Antibody mutations at the interface with a cyanobacterial Hfq-related protein

The target is an Hfq-related domain-containing protein from Cyanophyceae.

Target sequence: MAITEFDTSLPSIRQVQNLIKQAVAVEFKLLTGDVITGRVLWQDPNCVCIADENSHQFTISKPAIAYFHPKG

Starting antibody Fv, numbered sequentially along each chain: VH: EVQLVESGGALVQPGRSLRLSCAASGFTFSSSSMHWVRQAPGKGLEWVSGINRDGDPLGYADSVKGRFTISRDNAKNSLYLQVNSLRAEDTALYYCVKFVLILDRPTLLQRQLTYWGQGTLVTVSS VL: DIVMTQFPLSLPVTPGEPASISCRSSQSVLDSYGLDELDWYLQKPGQSPQLLIYLVDDRASGVPDRFSGSGSGTDFTLKISRVEAEDVGVYYCMQSLNPRTFGQGTRLEIK

Backbone model:
């Protein structure tokens, strides 16, 4: 029953925390060349999980992300 | 289990100094910011100071600037507050506090928590 | 420092009735990530403070849904839809930008 503590000295952790709270659409560009757009459901130290407009969920490894930005 | 245990509070005369300590366990102390909050008897809460993981102070309340110094020793999992030139208005219960963001594994929700020690009492009286 | 001002400072309530506590900040509490850094704490008699609400409206673990928070800018509100005897204590708002500052506290009592 582990609790994972985030390192909030990392700006990206707080940025993703805000995106989850605001539930805005976010565009993710992956190193594979794929672009996935959705709202962020959760994060852990290694992954983010998003749901697209069709409610399909993608768990994305953070190192596989080239960049992300809110669409709105 | 996160535990914060304060010590070093005493009854002292005005103008004296004390060193307050907080022994931390149950988390990676060297990766956490830590804080002191005080409460005078029957009064409200006052944030005193905080310190980041690298030992840089996050600031001091105006009421204590120039008299109090926050520090930490990551090898000993310990937070300190050096309280100099004590005044009657410094009489308070001093809490060691940790503010944290966690992932709650069962729900996958991010949550903010705070951990408070039981406090150490400083009484400044002539 | 950002001054946090609470209203009222004393709040006698009949059990089962609603309660509302206001908190006003002297300036914006919005951080650089777009989060309003406004939290609410309850200190029950003889206890250390406990977090009730963070980031304006998110309930801490174990906090009943009769507690709710709202607000934006510099004006924030904590509401209790039906006060119970266990809700007695002092409620503090706090902004968590550095340096952190607390409101004066609102003492909620059963009349």
């Amino acid at each position: 029953m582990a609790i994972t503590e985030f390192d909030t000295s990392l700006p990206s952790i707080r940025q993703v925390q805000n995106l989850i709270k605001q539930a805005v659409a976010v565009e993710f560009k992956l190193l594979t060349g794929d672009v996935i757009t959705g709202r962020v459901l959760w994060q852990d130290p290694n992954c983010v999980c998003i749901a697209d407009e069709n409610s399909h969920q993608f768990t994305i490894s953070k190192p596989a992300i080239a960049y992300f930005h809110p669409k709105g | 289990e996160v535990q914060l245990v304060e010590s070093g509070g005493a009854l002292v005369q005005p103008g004296r100094s004390l060193r307050l300590s907080c022994a931390a366990s149950g988390f990676t102390f060297s990766s956490s910011s830590m804080h002191w909050v005080r409460q005078a008897p029957g009064k409200g809460l006052e944030w005193v100071s905080g310190i980041n993981r690298d030992g840089d102070p996050l600031g001091y309340a105006d009421s204590v600037k120039g008299r109090f110094t926050i520090s930490r020793d990551n090898a000993k999992n310990s937070l300190y507050l050096q309280v100099n030139s004590l005044r009657a208005e410094d009489t308070a219960l001093y809490y060691c506090v940790k503010f944290v963001l966690i992932l709650d594994r069962p729900t996958l929700l991010q949550r903010q928590l705070t951990y408070w020690g039981q406090g150490t009492l400083v009484t400044v009286s002539s | 420092d950002i001054v946090m001002t609470q209203f009222p400072l004393s709040l006698p309530v009949t059990p089962g009735e609603p309660a509302s506590i206001s908190c006003r900040s002297s300036q914006s509490v919005l951080d650089s990530y777009g989060l309003d850094e406004l939290d609410w704490y309850l200190q029950k008699p003889g206890q250390s403070p406990q977090l009730l609400i963070y980031l304006v409206d998110d309930r801490a673990s174990g906090v009943p849904d009769r507690f709710s928070g709202s607000g934006s800018g510099t004006d924030f509100t904590l509401k209790i839809s039906r006060v119970e005897a266990e809700d007695v204590g002092v409620y503090y708002c706090m902004q968590s930008l550095n340096p952190r500052t607390f409101g004066q506290g609102t003492r909620l009592e059963i009349k």

All structures and binding changes described here are computed predictions, not experimental observations.

The first design is heavy I102R + light Y33F. Compared with its parent, the starting antibody, it is predicted to bind far worse. In the parent, heavy I102 rests against target I3, while light Y33 lies on target P11 and R14 and hydrogen-bonds through its backbone to N18. The variant cannot be placed reliably on the target, so its contacts are unknown. A charge beside hydrophobic I3 is a plausible cost, but this design alone cannot separate the mutations.

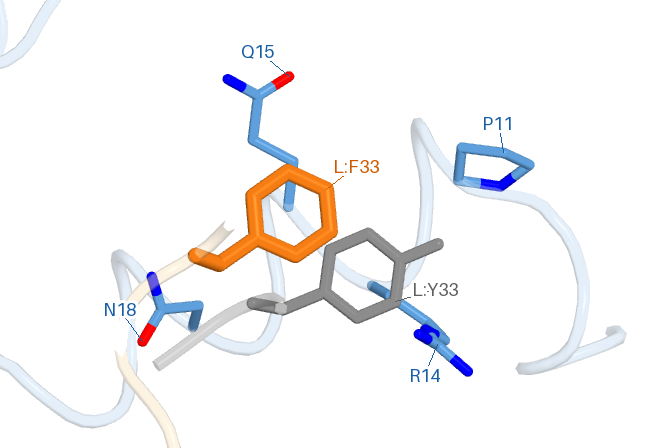
Light Y33F near target P11, R14, Q15 and N18, with the old side chain gray, the new one orange and target residues blue. Each close-up shows one of several predicted models, with close polar atoms joined by dashes; some don't hold up in repeat predictions, and the text doesn't count them.

Predicted binding after heavy R53G + light Y33F is better than the parent's. Glycine gives up the arginine's salt bridge to target D7 and hydrogen bond to S9, so these appear dispensable. Without its hydroxyl, the light 33 ring leaves target P11 to lie along the helix at R14, Q15 and N18, and its backbone bond moves to Q22. Since Y33F can be part of an improvement, I102R becomes the likelier cause of the earlier loss. This design is the new parent.

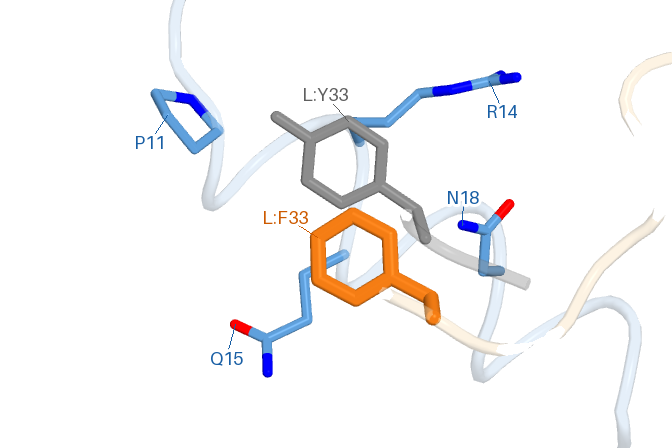
Light Y33F with target P11, R14, Q15 and N18.

The heavy R105Q + light F33Y design shows reduced binding in the prediction. Heavy R105 makes a main-chain hydrogen bond with target A2 and leans on A2 and I3; glutamine instead bonds to T4. The restored light tyrosine returns to target P11 and R14, giving up the bond to Q22. Either change could contribute, and neither is kept.

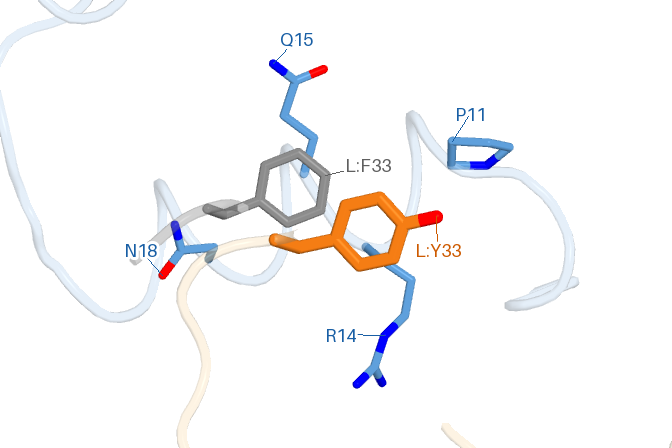
Light F33Y with target P11, R14, Q15 and N18.

When heavy Q110E + light F33Y is compared with the parent, its predicted binding is far worse. Heavy Q110 touches target Q17 and I20 and hydrogen-bonds to the Q17 backbone, whereas glutamate turns toward target F6 and Q43. The tyrosine again shifts toward target P11, and heavy R105 loses its hold on target A2 and I3. The parent stays.

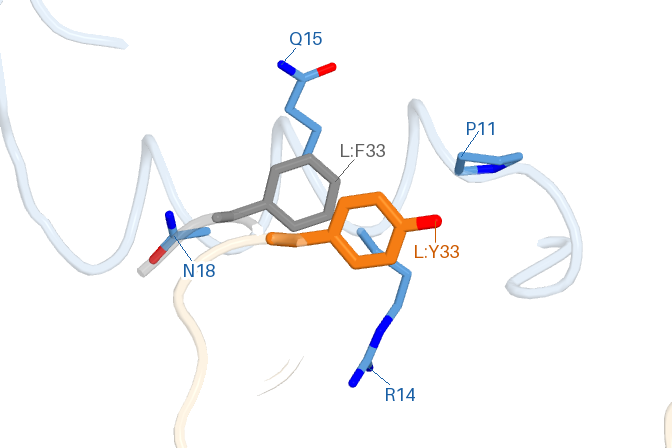
Light F33Y beside target P11, R14, Q15 and N18.

Modelled binding after heavy G53H + heavy Q110E is far below the parent's. The histidine only grazes target S9. Glutamate again trades the target Q17 backbone for a bond to Q43, and heavy R105 again lets go of target A2 and I3. Two large losses sharing Q110E suggest that this site needs the amide, which can donate a hydrogen bond as a carboxylate cannot. Both mutations are dropped.

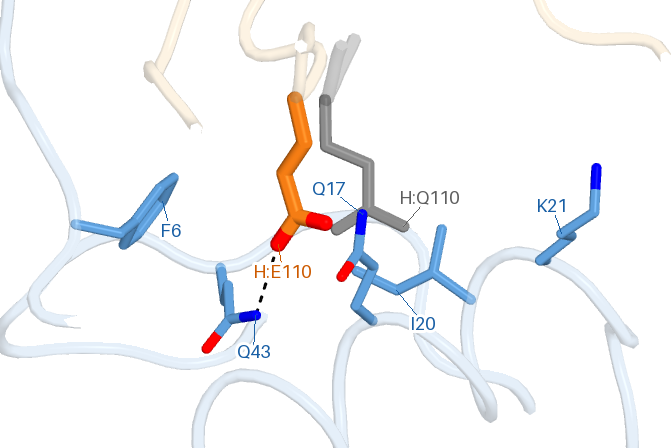
Heavy Q110E with target F6, Q17, I20, K21 and Q43.

The heavy P106D + heavy Q112E design shows improved predicted binding. Heavy Q112 hydrogen-bonds to target R14 and Q17; glutamate, nearly identical in shape, keeps the Q17 bond and forms a salt bridge with R14. Here, unlike at heavy 110, the new acid has a positive partner. Heavy D106 only brushes target M1 and A2, where proline sat against A2, while heavy D104 gains contact with M1. The salt bridge is an appealing explanation, though it is not tested alone. Both mutations pass into the parent.

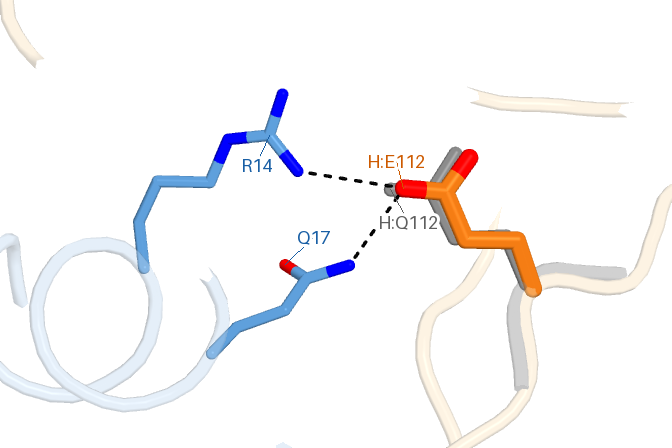
Heavy Q112E with target R14 and Q17.

Set against this parent, heavy Y115R + light L35I is predicted to bind far worse. Heavy Y115 has only a glancing contact with target I3, and light L35 rests on target N18. The variant yields no dependable complex, so contacts cannot explain the loss, and it is discarded.

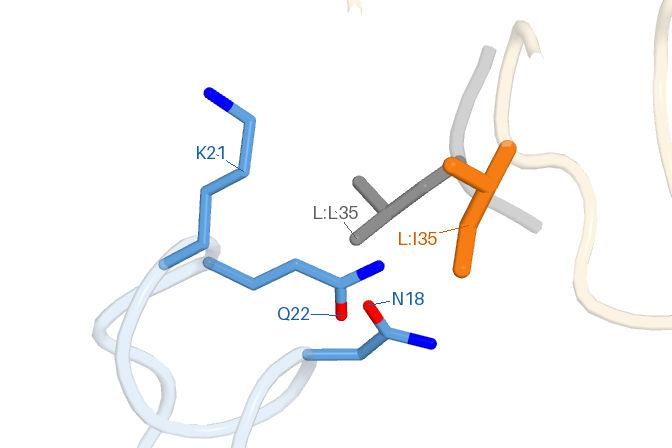
Light L35I, laid onto the parent's pose, with target N18, K21 and Q22.

Binding after heavy L101Q + heavy D104L is expected to be far weaker than the parent's. Heavy L101 pairs its backbone with target F6 and nestles among F6, T8 and Q17, while heavy D104 touches target M1. The variant's placement is uncertain, but a polar amide would plausibly suit the F6 ring less well than leucine does. Neither mutation is kept.

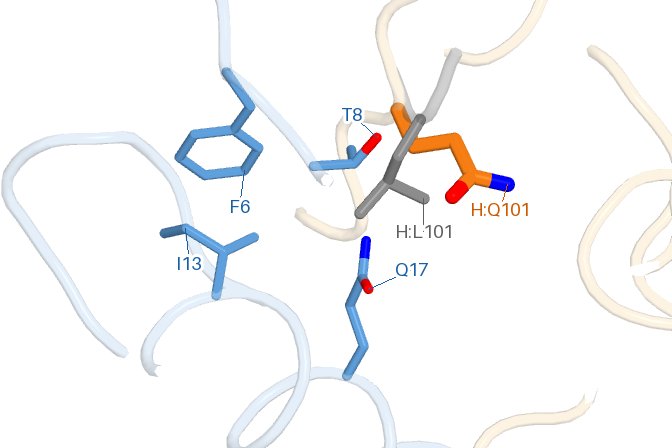
Heavy L101Q with target F6, T8, I13 and Q17.

The heavy L103R + heavy E112L design shows greatly reduced predicted binding. In the parent, heavy L103 pairs with the backbone of target T4 and lies against F6 and D44, and heavy E112 bonds to target R14 and Q17. No reliable structure emerges, but the pair puts a charge beside F6 and removes the acid facing R14, and either could be costly. The parent is unchanged.

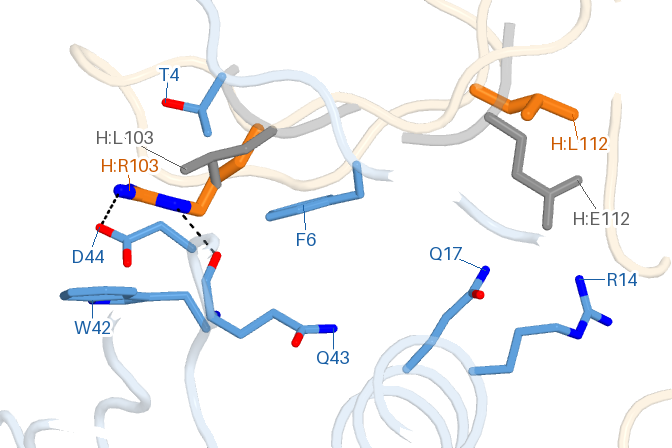
Heavy L103R + heavy E112L with target T4, F6, R14, Q17, W42, Q43 and D44.

Compared with the parent, heavy F27L + light D31W is predicted to bind better. Heavy 27 loses only a faint contact with target E5. Light 31 exchanges a salt bridge to target R14 for a broad ring covering P11, R14 and Q15. Its neighbors adjust too: light S32 gains hydrogen bonds to target Q15 and N18, and light F33 leaves target R14 and reaches L19. The lost charge may be affordable because light E37 and heavy E112 still pair with R14. Both mutations are carried forward.

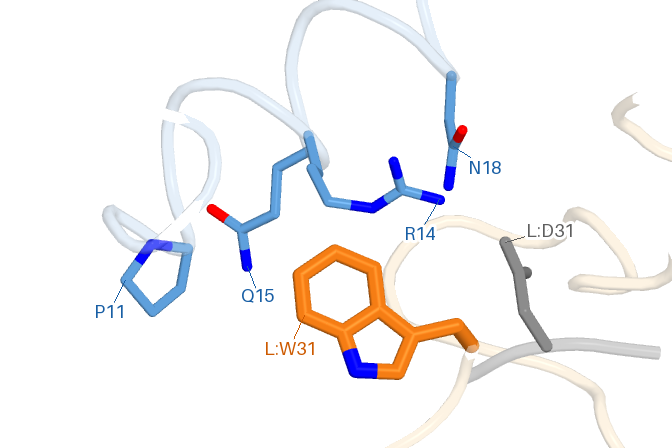
Light D31W with target P11, R14, Q15 and N18.

Computed binding after heavy I102L + light S32D is far worse than the new parent's. Leucine at heavy 102 keeps contact with target I3 and adds E5. Aspartate at light 32, however, loses the serine's bonds to target Q15 and N18 and finds no lasting replacement, while light F33 slips off target F68. This points toward the light-chain mutation, although heavy R105 also loses target I3. Neither mutation is retained.

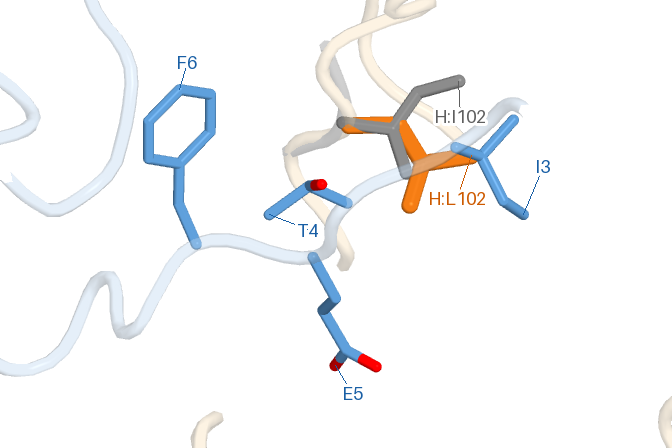
Heavy I102L with target I3, T4, E5 and F6.

The light F33E + light L55Y design shows much weaker binding in the model. Light F33 now covers target Q15, L19, F68 and P70, a largely hydrophobic patch poorly suited to a carboxylate, and glutamate makes only backbone hydrogen bonds, to target N18 and Q22. Tyrosine at light 55 still touches target K21 but loses its backbone bond to it. The salt bridge from heavy E112 to target R14 also disappears. The parent stays.

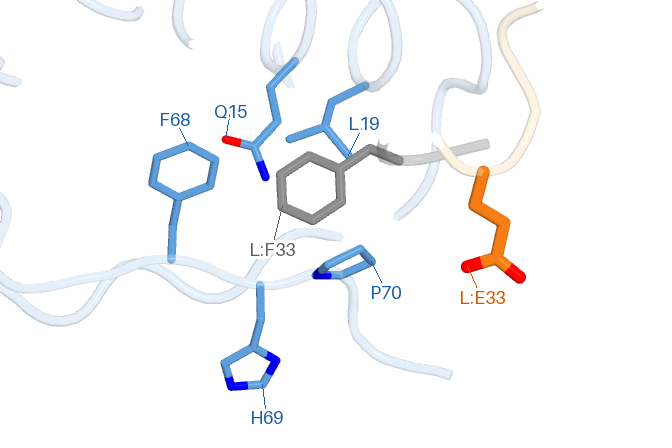
Light F33E with target Q15, L19, F68, H69 and P70.

Judged against the parent, heavy L108I + light L35I has far worse predicted binding. Yet heavy 108 still meets target W42, and light 35 still meets target N18, K21 and Q22. Only the packing of light D58 against target K21 is lost, which hardly explains so large a drop. Isoleucine branches closer to the backbone and might strain either loop. Both mutations are dropped.

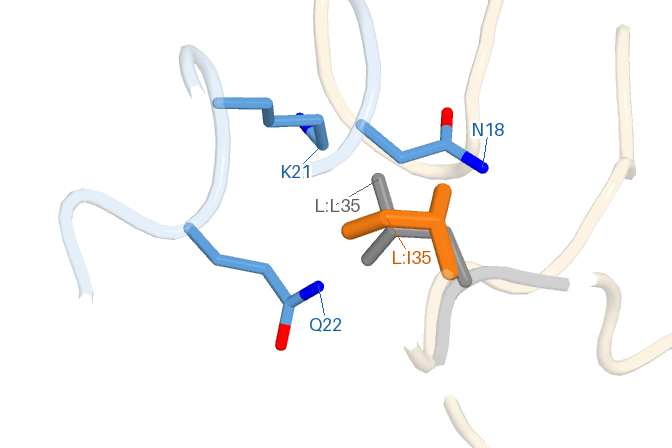
Light L35I with target N18, K21 and Q22.

Predicted binding after heavy L103I + heavy R105K falls far short of the parent's. Both residues keep their main-chain bonds, to target T4 and A2 respectively. Isoleucine stays on target F6 but trades D44 for Q43, and lysine touches only target A2, where arginine also spans I3 and T4. Preserving charge and hydrophobicity seems insufficient when shape changes, and the design is set aside.

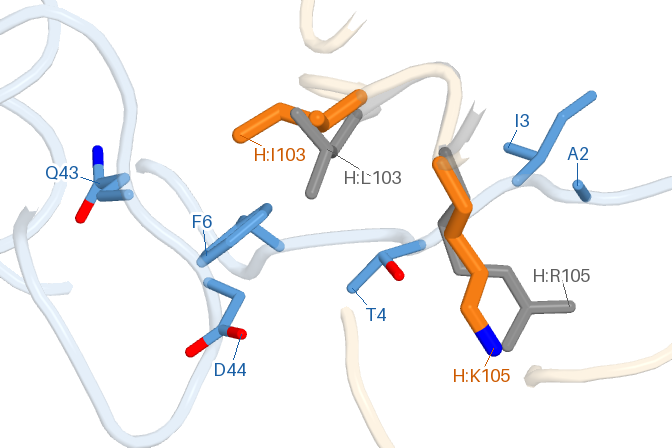
Heavy L103I + heavy R105K with target A2, I3, T4, F6, Q43 and D44.

The heavy F99G + light F33Y design shows sharply reduced predicted binding. It has no trustworthy bound structure. Heavy F99 makes no persistent target contact in the parent, but it may support CDR-H3, which glycine could loosen. Tyrosine adds a hydroxyl to the ring facing target L19, F68 and P70, and it has accompanied losses before. The parent is retained.

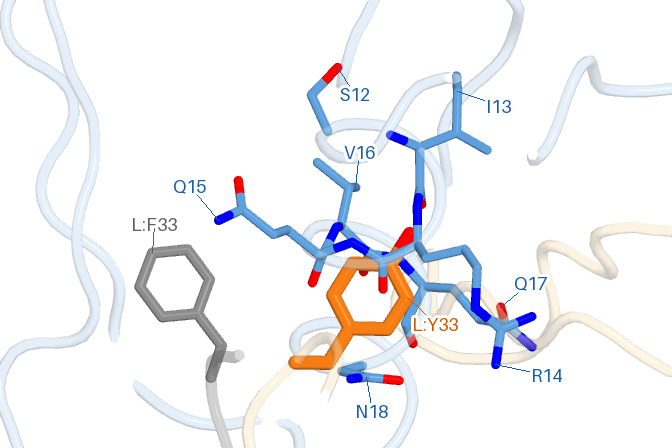
Light F33Y, laid onto the parent's pose, with target residues S12 through N18.

Binding after heavy D104N + light F33W is modelled as far worse than the parent's. Locally, both seem to gain: asparagine settles against target M1, which aspartate only skims, and tryptophan keeps the phenylalanine's partners while adding target H69. Elsewhere, heavy R105 loses target I3, heavy Q110 its bond to target Q17, and light S32 its bond to target N18. The larger ring may shift the interface, though D104N could also contribute. Neither is kept.

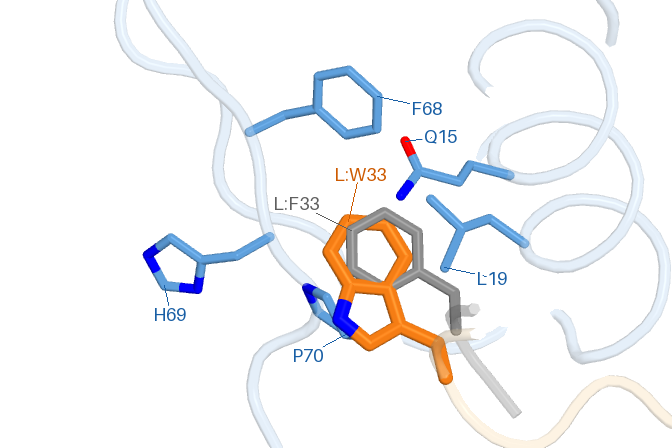
Light F33W with target Q15, L19, F68, H69 and P70.

The heavy S32R + heavy L101I design shows far weaker predicted binding. Heavy S32 hydrogen-bonds to target E5, which already pairs with heavy K98, so an arginine may crowd that site. Isoleucine at heavy 101 may disturb the leucine's fit against target F6, T8 and Q17. Without a reliable complex these remain guesses, and the parent stands.

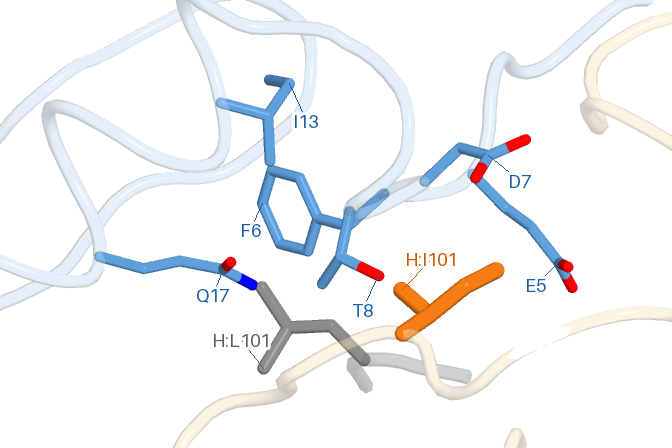
Heavy L101I with target E5, F6, D7, T8, I13 and Q17.

The best design overall carries heavy F27L + R53G + P106D + Q112E and light D31W + Y33F. It is predicted to bind far better than the starting antibody, with a confidently modelled interface.

Final sequence: VH: EVQLVESGGALVQPGRSLRLSCAASGLTFSSSSMHWVRQAPGKGLEWVSGINGDGDPLGYADSVKGRFTISRDNAKNSLYLQVNSLRAEDTALYYCVKFVLILDRDTLLQRELTYWGQGTLVTVSS VL: DIVMTQFPLSLPVTPGEPASISCRSSQSVLWSFGLDELDWYLQKPGQSPQLLIYLVDDRASGVPDRFSGSGSGTDFTLKISRVEAEDVGVYYCMQSLNPRTFGQGTRLEIK

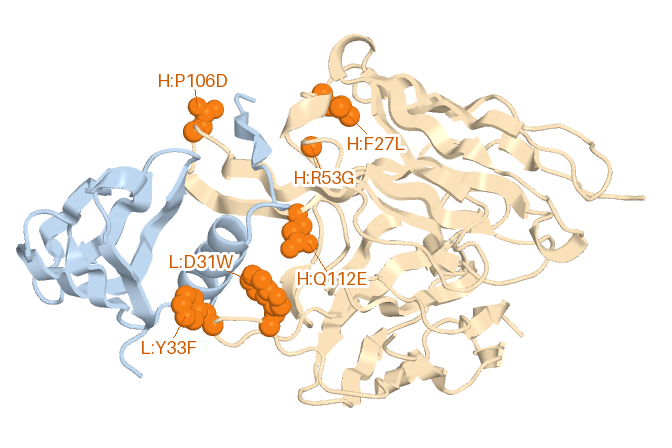
The final complex, with the target pale blue, the binder pale orange and side chains that differ from the start as orange spheres.

The predictions favor a binder that holds both the target's N-terminal strand and the following helix. Along the strand, heavy L101, L103 and R105 pair their backbones with target F6, T4 and A2. The favored side chains are leucines at heavy 101 and 103, arginine at heavy 105, and hydrophobic heavy I102 and L108 against target I3 and W42. Small heavy S32 and positive heavy K98 meet target E5.

On the helix, the predictions favor acids opposite positive charges: heavy E112 and light E37 at target R14, and light D57 and D58 at target K21. They also favor a neutral amide at heavy 110 for the target Q17 backbone. In CDR-L1, tryptophan suits light 31, serine light 32 and leucine light 35, with phenylalanine at light 33 on target L19, F68 and P70.

The predictions disfavor designs with charged or polar residues at heavy 101 to 103, acids at heavy 110 or light 32, or tyrosine, tryptophan or glutamate at light 33. Even leucine-to-isoleucine swaps at the interface accompany large predicted losses. Because the mutations come in pairs, each preference at a single position remains an inference.